# Editing a nanobody against an HNH endonuclease

The target is an HNH endonuclease: MPPDVKFCYTCDSDEPHRPLTGKEKAWLKNRTGRRNVDEFLMCKAPSCRNVRTGFNKRPFDPVIRVPLPD

The starting nanobody, numbered sequentially rather than by an antibody scheme: QVQLVESGGGLVQPGRSLRLSCAASGYTIGDHYLAWYRQAPGKQRELVASILSDGNTEYADSVKGRFTISRDNGKNTVYLQMNSLKPEDTAVYYCNVNNLPYWGQGTQVTVSS

This is the structural model for those sequences.
């Protein structure tokens, strides 16, 4: 299956997105207080890392960017 | 190992209904994110319906009011009820669980007179 290209709100363009890794999910759960964050996809554009769901272009206000791993 | 088996597709006339099923094994669907996608020949796969982790459902504009996504946790199965089918709904339909990179073979839906 080809990469999942979706509109990125912060890039203002269509960009490839990917699911979060387990560590990224753990971070996002802690950051948001959510029990489950599986619906979120992360923008793969350089330096972006903004998140959206399949239909919701802007699930967070202010926007949340998933940190780079150390 | 996660396996997804889609079924319930077929050839139907416009205006008719179909109910798709997606049986999951090797993974408990629970309250995780669930989705149906479809892919028509020569087109990219598109998201059709989803159940979010909070239980809310969302739909593509082209299917709102006609399609309903649901789940039965006792059967570990995701459903897509498709009413008032149109030729534009012709596609192979795939389910997805938890945005995992596992896909079944899909089930063909063909809407033609």
């Amino acid at each position: 299956m080809p990469p999942d290209v979706k509109f990125c709100y912060t890039c203002d363009s269509d960009e490839p997105h990917r699911p979060l890794t387990g560590k990224e999910k753990a971070w996002l759960k802690n950051r948001t207080g959510r029990r489950n964050v599986d619906e979120f996809l992360m923008c793969k554009a350089p330096s972006c890392r903004n998140v959206r769901t399949g239909f919701n272009k802007r699930p967070f206000d202010p926007v949340i960017r998933v940190p780079l791993p150390d | 190992q996660v396996q997804l088996v889609e079924s319930g597709g077929g050839l139907v006339q416009p205006g008719r209904s179909l109910r798709l099923s997606c049986a999951a094994s090797g993974y408990t669907i629970g309250d995780h994110y669930l989705a149906w996608y479809r892919q028509a020949p020569g087109k990219q796969r598109e998201l059709v319906a989803s159940i979010l982790s909070d239980g809310n459902t969302e739909y593509a504009d082209s299917v709102k009011g006609r399609f309903t996504i649901s789940r039965d946790n006792g059967k570990n199965t995701v459903y897509l009820q498709m009413n008032s089918l149109k030729p534009e709904d012709t596609a192979v339909y795939y389910c997805n669980v938890n945005n995992l990179p596992y896909w079944g073979q899909g089930t063909q839906v063909t809407v033609s007179s």

All structures and binding outcomes here are computed predictions, not measurements.

## 1. Ser50 and Pro101

What happens with aspartate in place of the binder's Ser50 and glutamate in place of its Pro101?

The pair is predicted to improve binding. In CDR2, Ser50 only grazes the target's Phe55, whereas Asp50 rests against it. Position 101, in CDR3, has no lasting contact before or after, while the binder's Asn98 gains a hydrogen bond to target Asp38. Neither edit can be credited alone, and both enter the template, the best design so far.

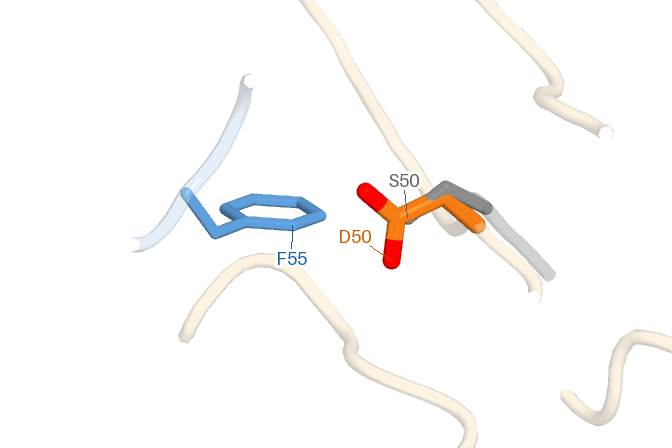
Aspartate (orange) in place of Ser50 (gray), with the target's Phe55 (blue). The close-ups each come from a single predicted structure, whose polar contacts are dashed; some don't hold up in repeat predictions, and the text doesn't count them.

## 2. Asp50

How does the binder fare with methionine in place of Asp50?

Computed binding drops sharply. Asp50 lies against the target's Phe55, but the variant has no reliable placement on the target. The longer side chain may not fit there, though no contacts are available to confirm this. Asp50 stays.

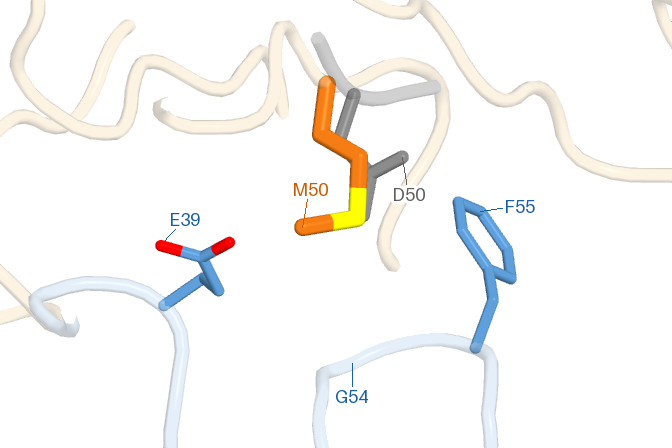
Methionine in place of Asp50, with target Glu39, Gly54 and Phe55.

## 3. His32

What does alanine in place of His32 do in CDR1?

Predicted binding is essentially unchanged. His32 hydrogen-bonds to target Asn36 and Asp38, while alanine merely brushes Asn36. The binder's Asn99 also moves its hydrogen bond from the backbone of Asp38 to that of target Glu39. The histidine's bonds appear dispensable, but the template keeps it.

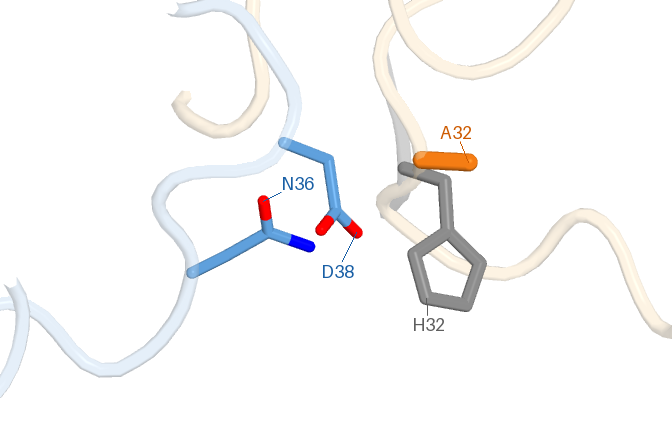
Alanine in place of His32, with target Asn36 and Asp38.

## 4. Ser53

In CDR2, what follows from asparagine in place of Ser53?

Computed binding holds steady. Both residues lie against target Asn36 and bond through their own backbone to target Glu39. Asparagine gives up serine's side-chain hydrogen bond to Glu39 and makes one to the target backbone at Asp38, plausibly an even trade. Ser53 is retained.

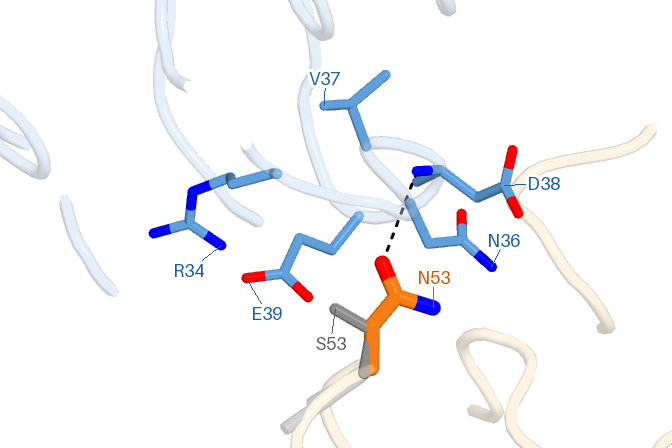
Asparagine in place of Ser53, with target residues including Asn36, Asp38 and Glu39.

## 5. Tyr59

What is the effect of histidine in place of the binder's Tyr59?

Binding is predicted to stay about the same. Either ring at this CDR2 position only skims the target's Phe55, so there is probably little to gain or lose. The edit is not carried forward.

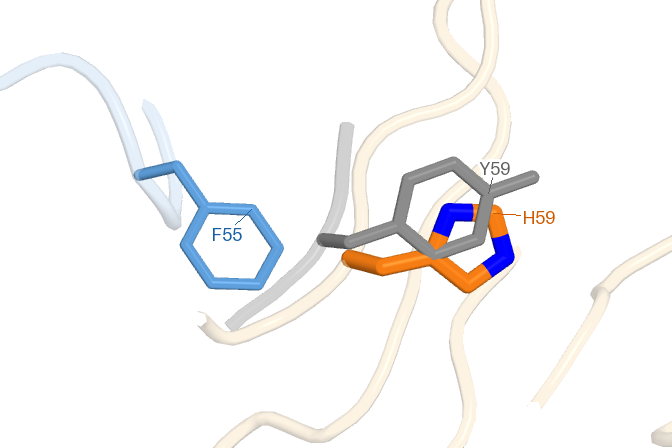
Histidine in place of Tyr59, with target Phe55.

## 6. Leu52

How does the binder respond to glutamate in place of Leu52?

The edit is predicted to impair binding severely. In CDR2, Leu52 sits against the target's Glu39, and the variant finds no convincing bound position. Repulsion between two neighboring carboxylates is a likely reason. The template keeps leucine.

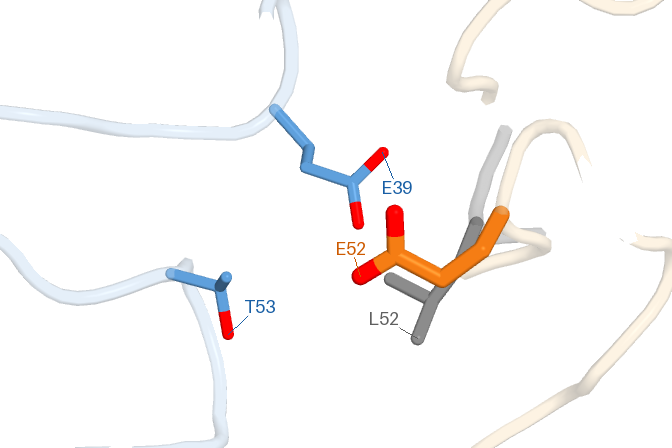
Glutamate in place of Leu52, laid onto the template's pose, with target Glu39 and Thr53.

## 7. Tyr33 and Glu58

What comes of isoleucine in place of Tyr33 in CDR1, together with aspartate in place of Glu58 in CDR2?

Computed binding falls steeply. In the template, Tyr33 leans on target Glu39 and Glu58 on target Phe55, but no dependable complex emerges for the variant. Losing the ring, shortening the acid or both could be responsible. Neither edit is kept.

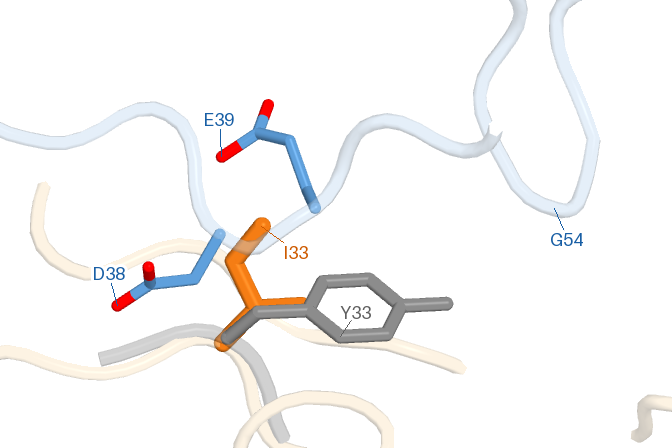
Isoleucine in place of Tyr33, laid onto the template's pose, with target Asp38, Glu39 and Gly54.

## 8. His32

What happens with asparagine in place of the binder's His32?

Computed binding hardly moves. The hydrogen bonds to target Asn36 and Asp38 fade to glancing contacts, even though asparagine is polar. As with alanine, this suggests that those bonds add little. His32 remains.

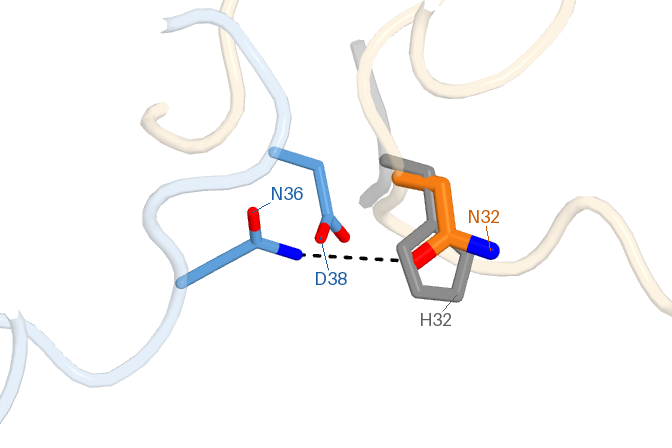
Asparagine in place of His32, with target Asn36 and Asp38.

## 9. Tyr33

How does arginine in place of the binder's Tyr33 fare?

It is predicted to impair binding greatly. Tyrosine rests against target Glu39, and although arginine could in principle pair with that acid, the variant cannot be placed with confidence. A flexible, positive side chain seems a poor substitute for the flat ring, so Tyr33 stays.

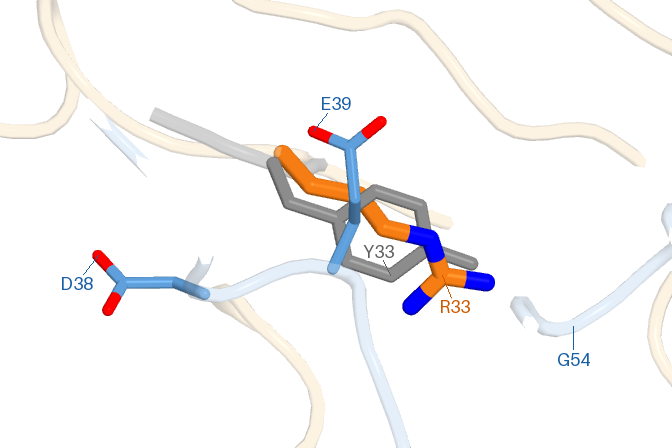
Arginine in place of Tyr33, laid onto the template's pose, with target Asp38, Glu39 and Gly54.

## 10. Asn99

In CDR3, what does isoleucine in place of Asn99 do?

Computed binding goes up by a large margin. Asn99 touches target Pro19 and Leu41 and hydrogen-bonds to the backbone of Asp38. Ile99 bonds to Asp38 backbone to backbone and nestles against target Glu39, Phe40 and Leu41, a partly nonpolar surface that probably suits a hydrophobic side chain better than an amide.

Elsewhere, binder Leu100 settles against target Asp4 and Leu41, and binder Asp31 gains a hydrogen bond to target Asn36, while binder Asn98 loses its bond to Asp38. This variant becomes the template.

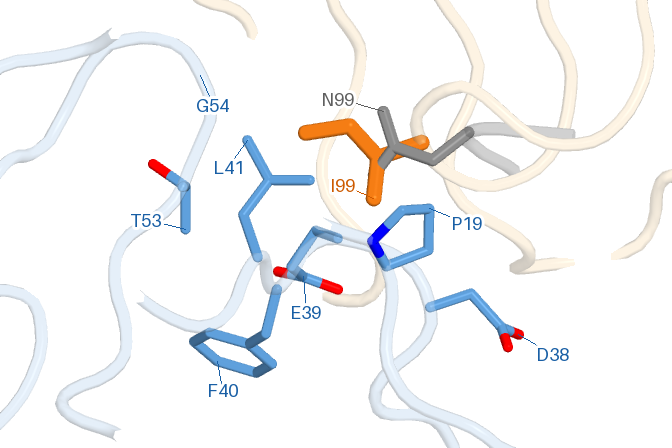
Isoleucine in place of Asn99, with target residues including Pro19, Asp38, Glu39, Phe40 and Leu41.

## 11. Tyr33 and Glu58

What results when the binder has lysine in place of Tyr33 and aspartate in place of Glu58?

Computed binding goes far down. Tyr33 now lies across target Asp38 and Glu39, with Glu58 against target Phe55, whereas the variant has no trustworthy bound arrangement. Lysine may share arginine's shortcoming, but the two edits cannot be separated. Both are dropped.

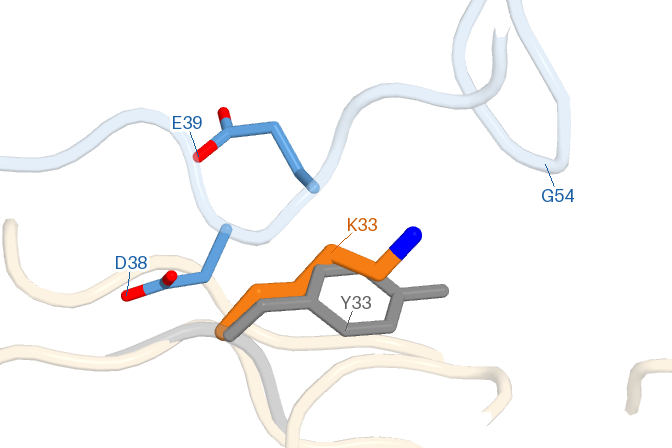
Lysine in place of Tyr33, laid onto the template's pose, with target Asp38, Glu39 and Gly54.

## 12. Tyr33

What does isoleucine in place of the binder's Tyr33 do on its own?

This edit is predicted to impair binding severely. The ring's contacts with target Asp38 and Glu39 give way to an uncertain placement, even with Glu58 intact. Hydrophobic bulk alone apparently cannot replace tyrosine's shape or hydroxyl group. The template is unchanged.

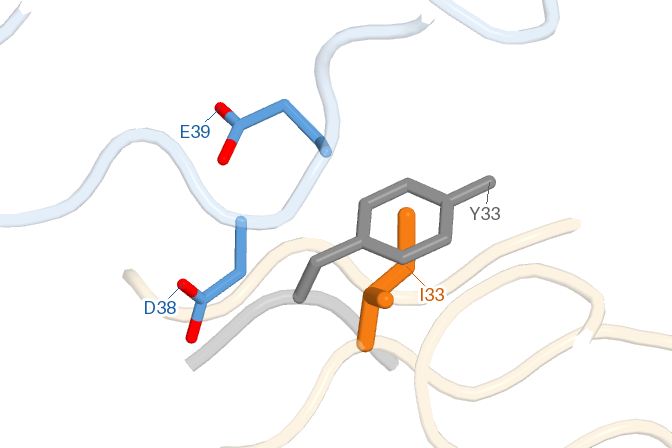
Isoleucine in place of Tyr33, with target Asp38 and Glu39.

## 13. Asp50 and Asn98

How does the binder fare with tyrosine in place of Asp50 and leucine in place of Asn98?

Computed binding goes down sharply. Tyr50 keeps the contact with target Phe55 and also touches and hydrogen-bonds to target Glu39. Leu98 loses asparagine's contact with target Asp38 and scarcely reaches Glu39.

The binder shifts: its Asp31 loses a salt bridge to target Arg35, its Asp31 and His32 lose hydrogen bonds to target Asn36, and its Glu58 nears the similarly charged Glu39. These costs seem to outweigh new contacts from binder Ser53 to Asp38 and binder Asp54 to Asn36. Either edit could be responsible, and neither is kept.

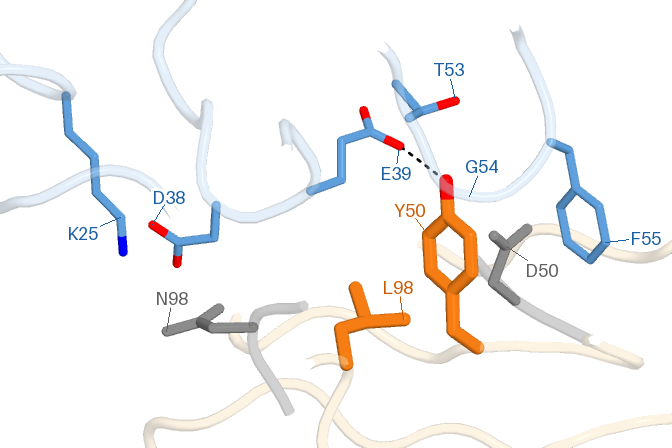
Tyrosine in place of Asp50 and leucine in place of Asn98, with target residues including Asp38, Glu39 and Phe55.

## 14. Ile99 and Leu100

What follows in CDR3 from valine in place of Ile99 and glycine in place of Leu100?

Together they are predicted to impair binding. Val99 retains isoleucine's backbone bond and packing partners. Gly100 loses leucine's contacts with target Asp4 and Leu41 and only brushes target Pro19, which binder Glu101 no longer rests against. The missing leucine side chain is the likelier cause, although no variant isolates it. Ile99 and Leu100 stay.

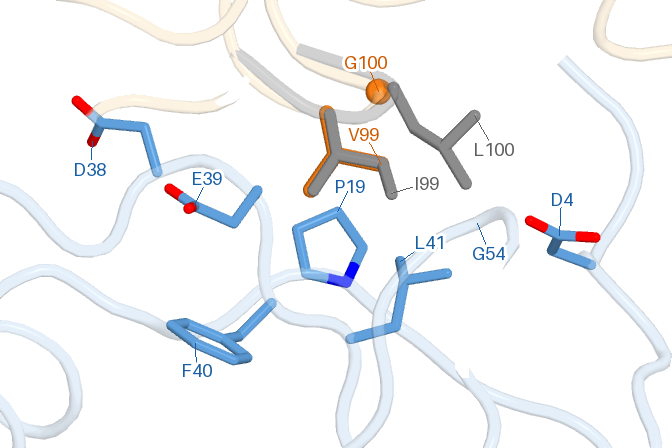
Valine in place of Ile99 and glycine in place of Leu100, with target residues including Asp4, Pro19, Phe40 and Leu41.

## 15. Tyr33 and Ser53

What happens when the binder carries arginine in place of Tyr33 and threonine in place of Ser53?

Computed binding falls a long way. In the template, Tyr33 meets target Asp38 and Glu39, and Ser53 hydrogen-bonds to target Asn36 and Glu39. The variant yields no credible complex. Arg33 alone has that effect on the earlier template, making it the probable cause. Both edits are discarded.

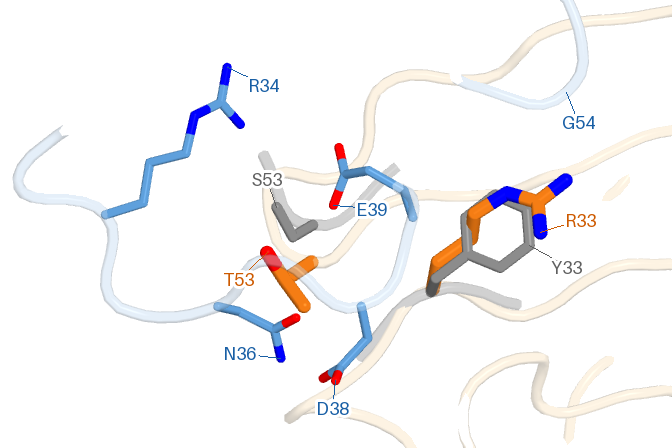
Threonine in place of Ser53 and arginine in place of Tyr33, laid onto the template's pose, with target residues including Asn36, Asp38 and Glu39.

## 16. Ser53

What about threonine in place of the binder's Ser53 by itself?

Predicted binding stays level. Threonine also has a hydroxyl group and preserves both hydrogen bonds to target Glu39. It still touches target Asn36 but loses the bond to its backbone. This tolerance again implicates Arg33 in the previous variant. The template retains serine.

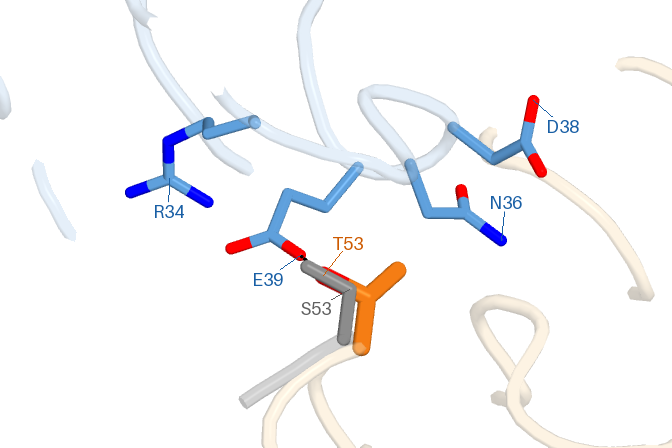
Threonine in place of Ser53, with target Arg34, Asn36, Asp38 and Glu39.

## 17. Asp31

In CDR1, what is the effect of valine in place of Asp31?

There is little change in computed binding. Asp31 makes a salt bridge with target Arg35 and a hydrogen bond to target Asn36, while valine just grazes Asn36. The contacts do not explain why this loss costs so little. The edit is not adopted.

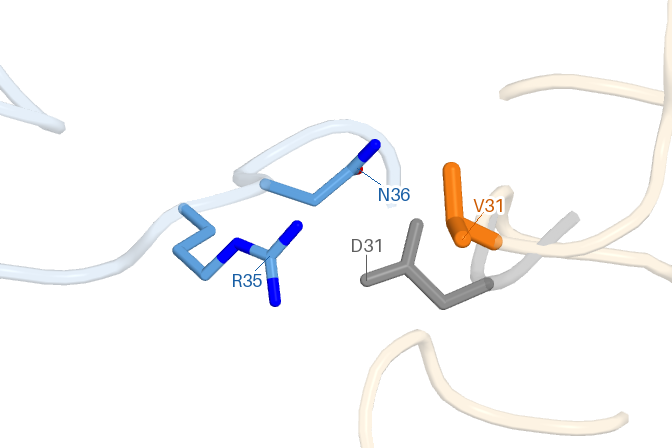
Valine in place of Asp31, with target Arg35 and Asn36.

## What this target wants from a binder

The best design is variant 10, which carries Asp50, Ile99 and Glu101. It is predicted to bind far better than the starting nanobody, with moderate confidence in the modelled interface.

Its sequence is: QVQLVESGGGLVQPGRSLRLSCAASGYTIGDHYLAWYRQAPGKQRELVADILSDGNTEYADSVKGRFTISRDNGKNTVYLQMNSLKPEDTAVYYCNVNILEYWGQGTQVTVSS

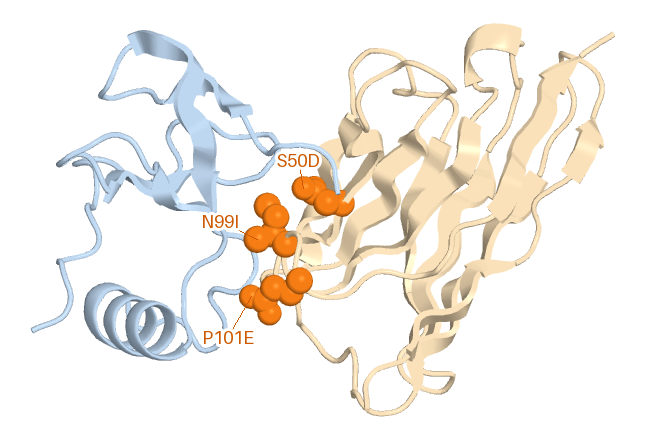
The final complex, with the target in pale blue, the binder in pale orange and the side chains that differ from the start as orange spheres.

The predictions favor close packing along the target's Asp38 to Leu41 stretch. That means a branched hydrophobic residue at binder position 99, the ring of Tyr33 across target Asp38 and Glu39, and uncharged Leu52 beside Glu39. Binder Leu100 probably helps by covering target Asp4 and Leu41.

A second patch surrounds target Phe55 with binder Leu47, Asp50, Glu58 and Ala60. Asp50 is favored over serine only as a pair with Glu101, which in the final model touches target Pro19 and forms a salt bridge with target Lys25, though it also lies near the negative Asp38. Binder positions 31, 32, 53 and 59 accept the single edits tried, even where polar bonds are lost.

The predictions argue against isoleucine or a positive side chain at 33, glutamate at 52 and methionine at 50, as well as Tyr50 with Leu98 and Val99 with Gly100. Although the center of the site is acidic, shape appears to matter more to computed binding than an added opposite charge.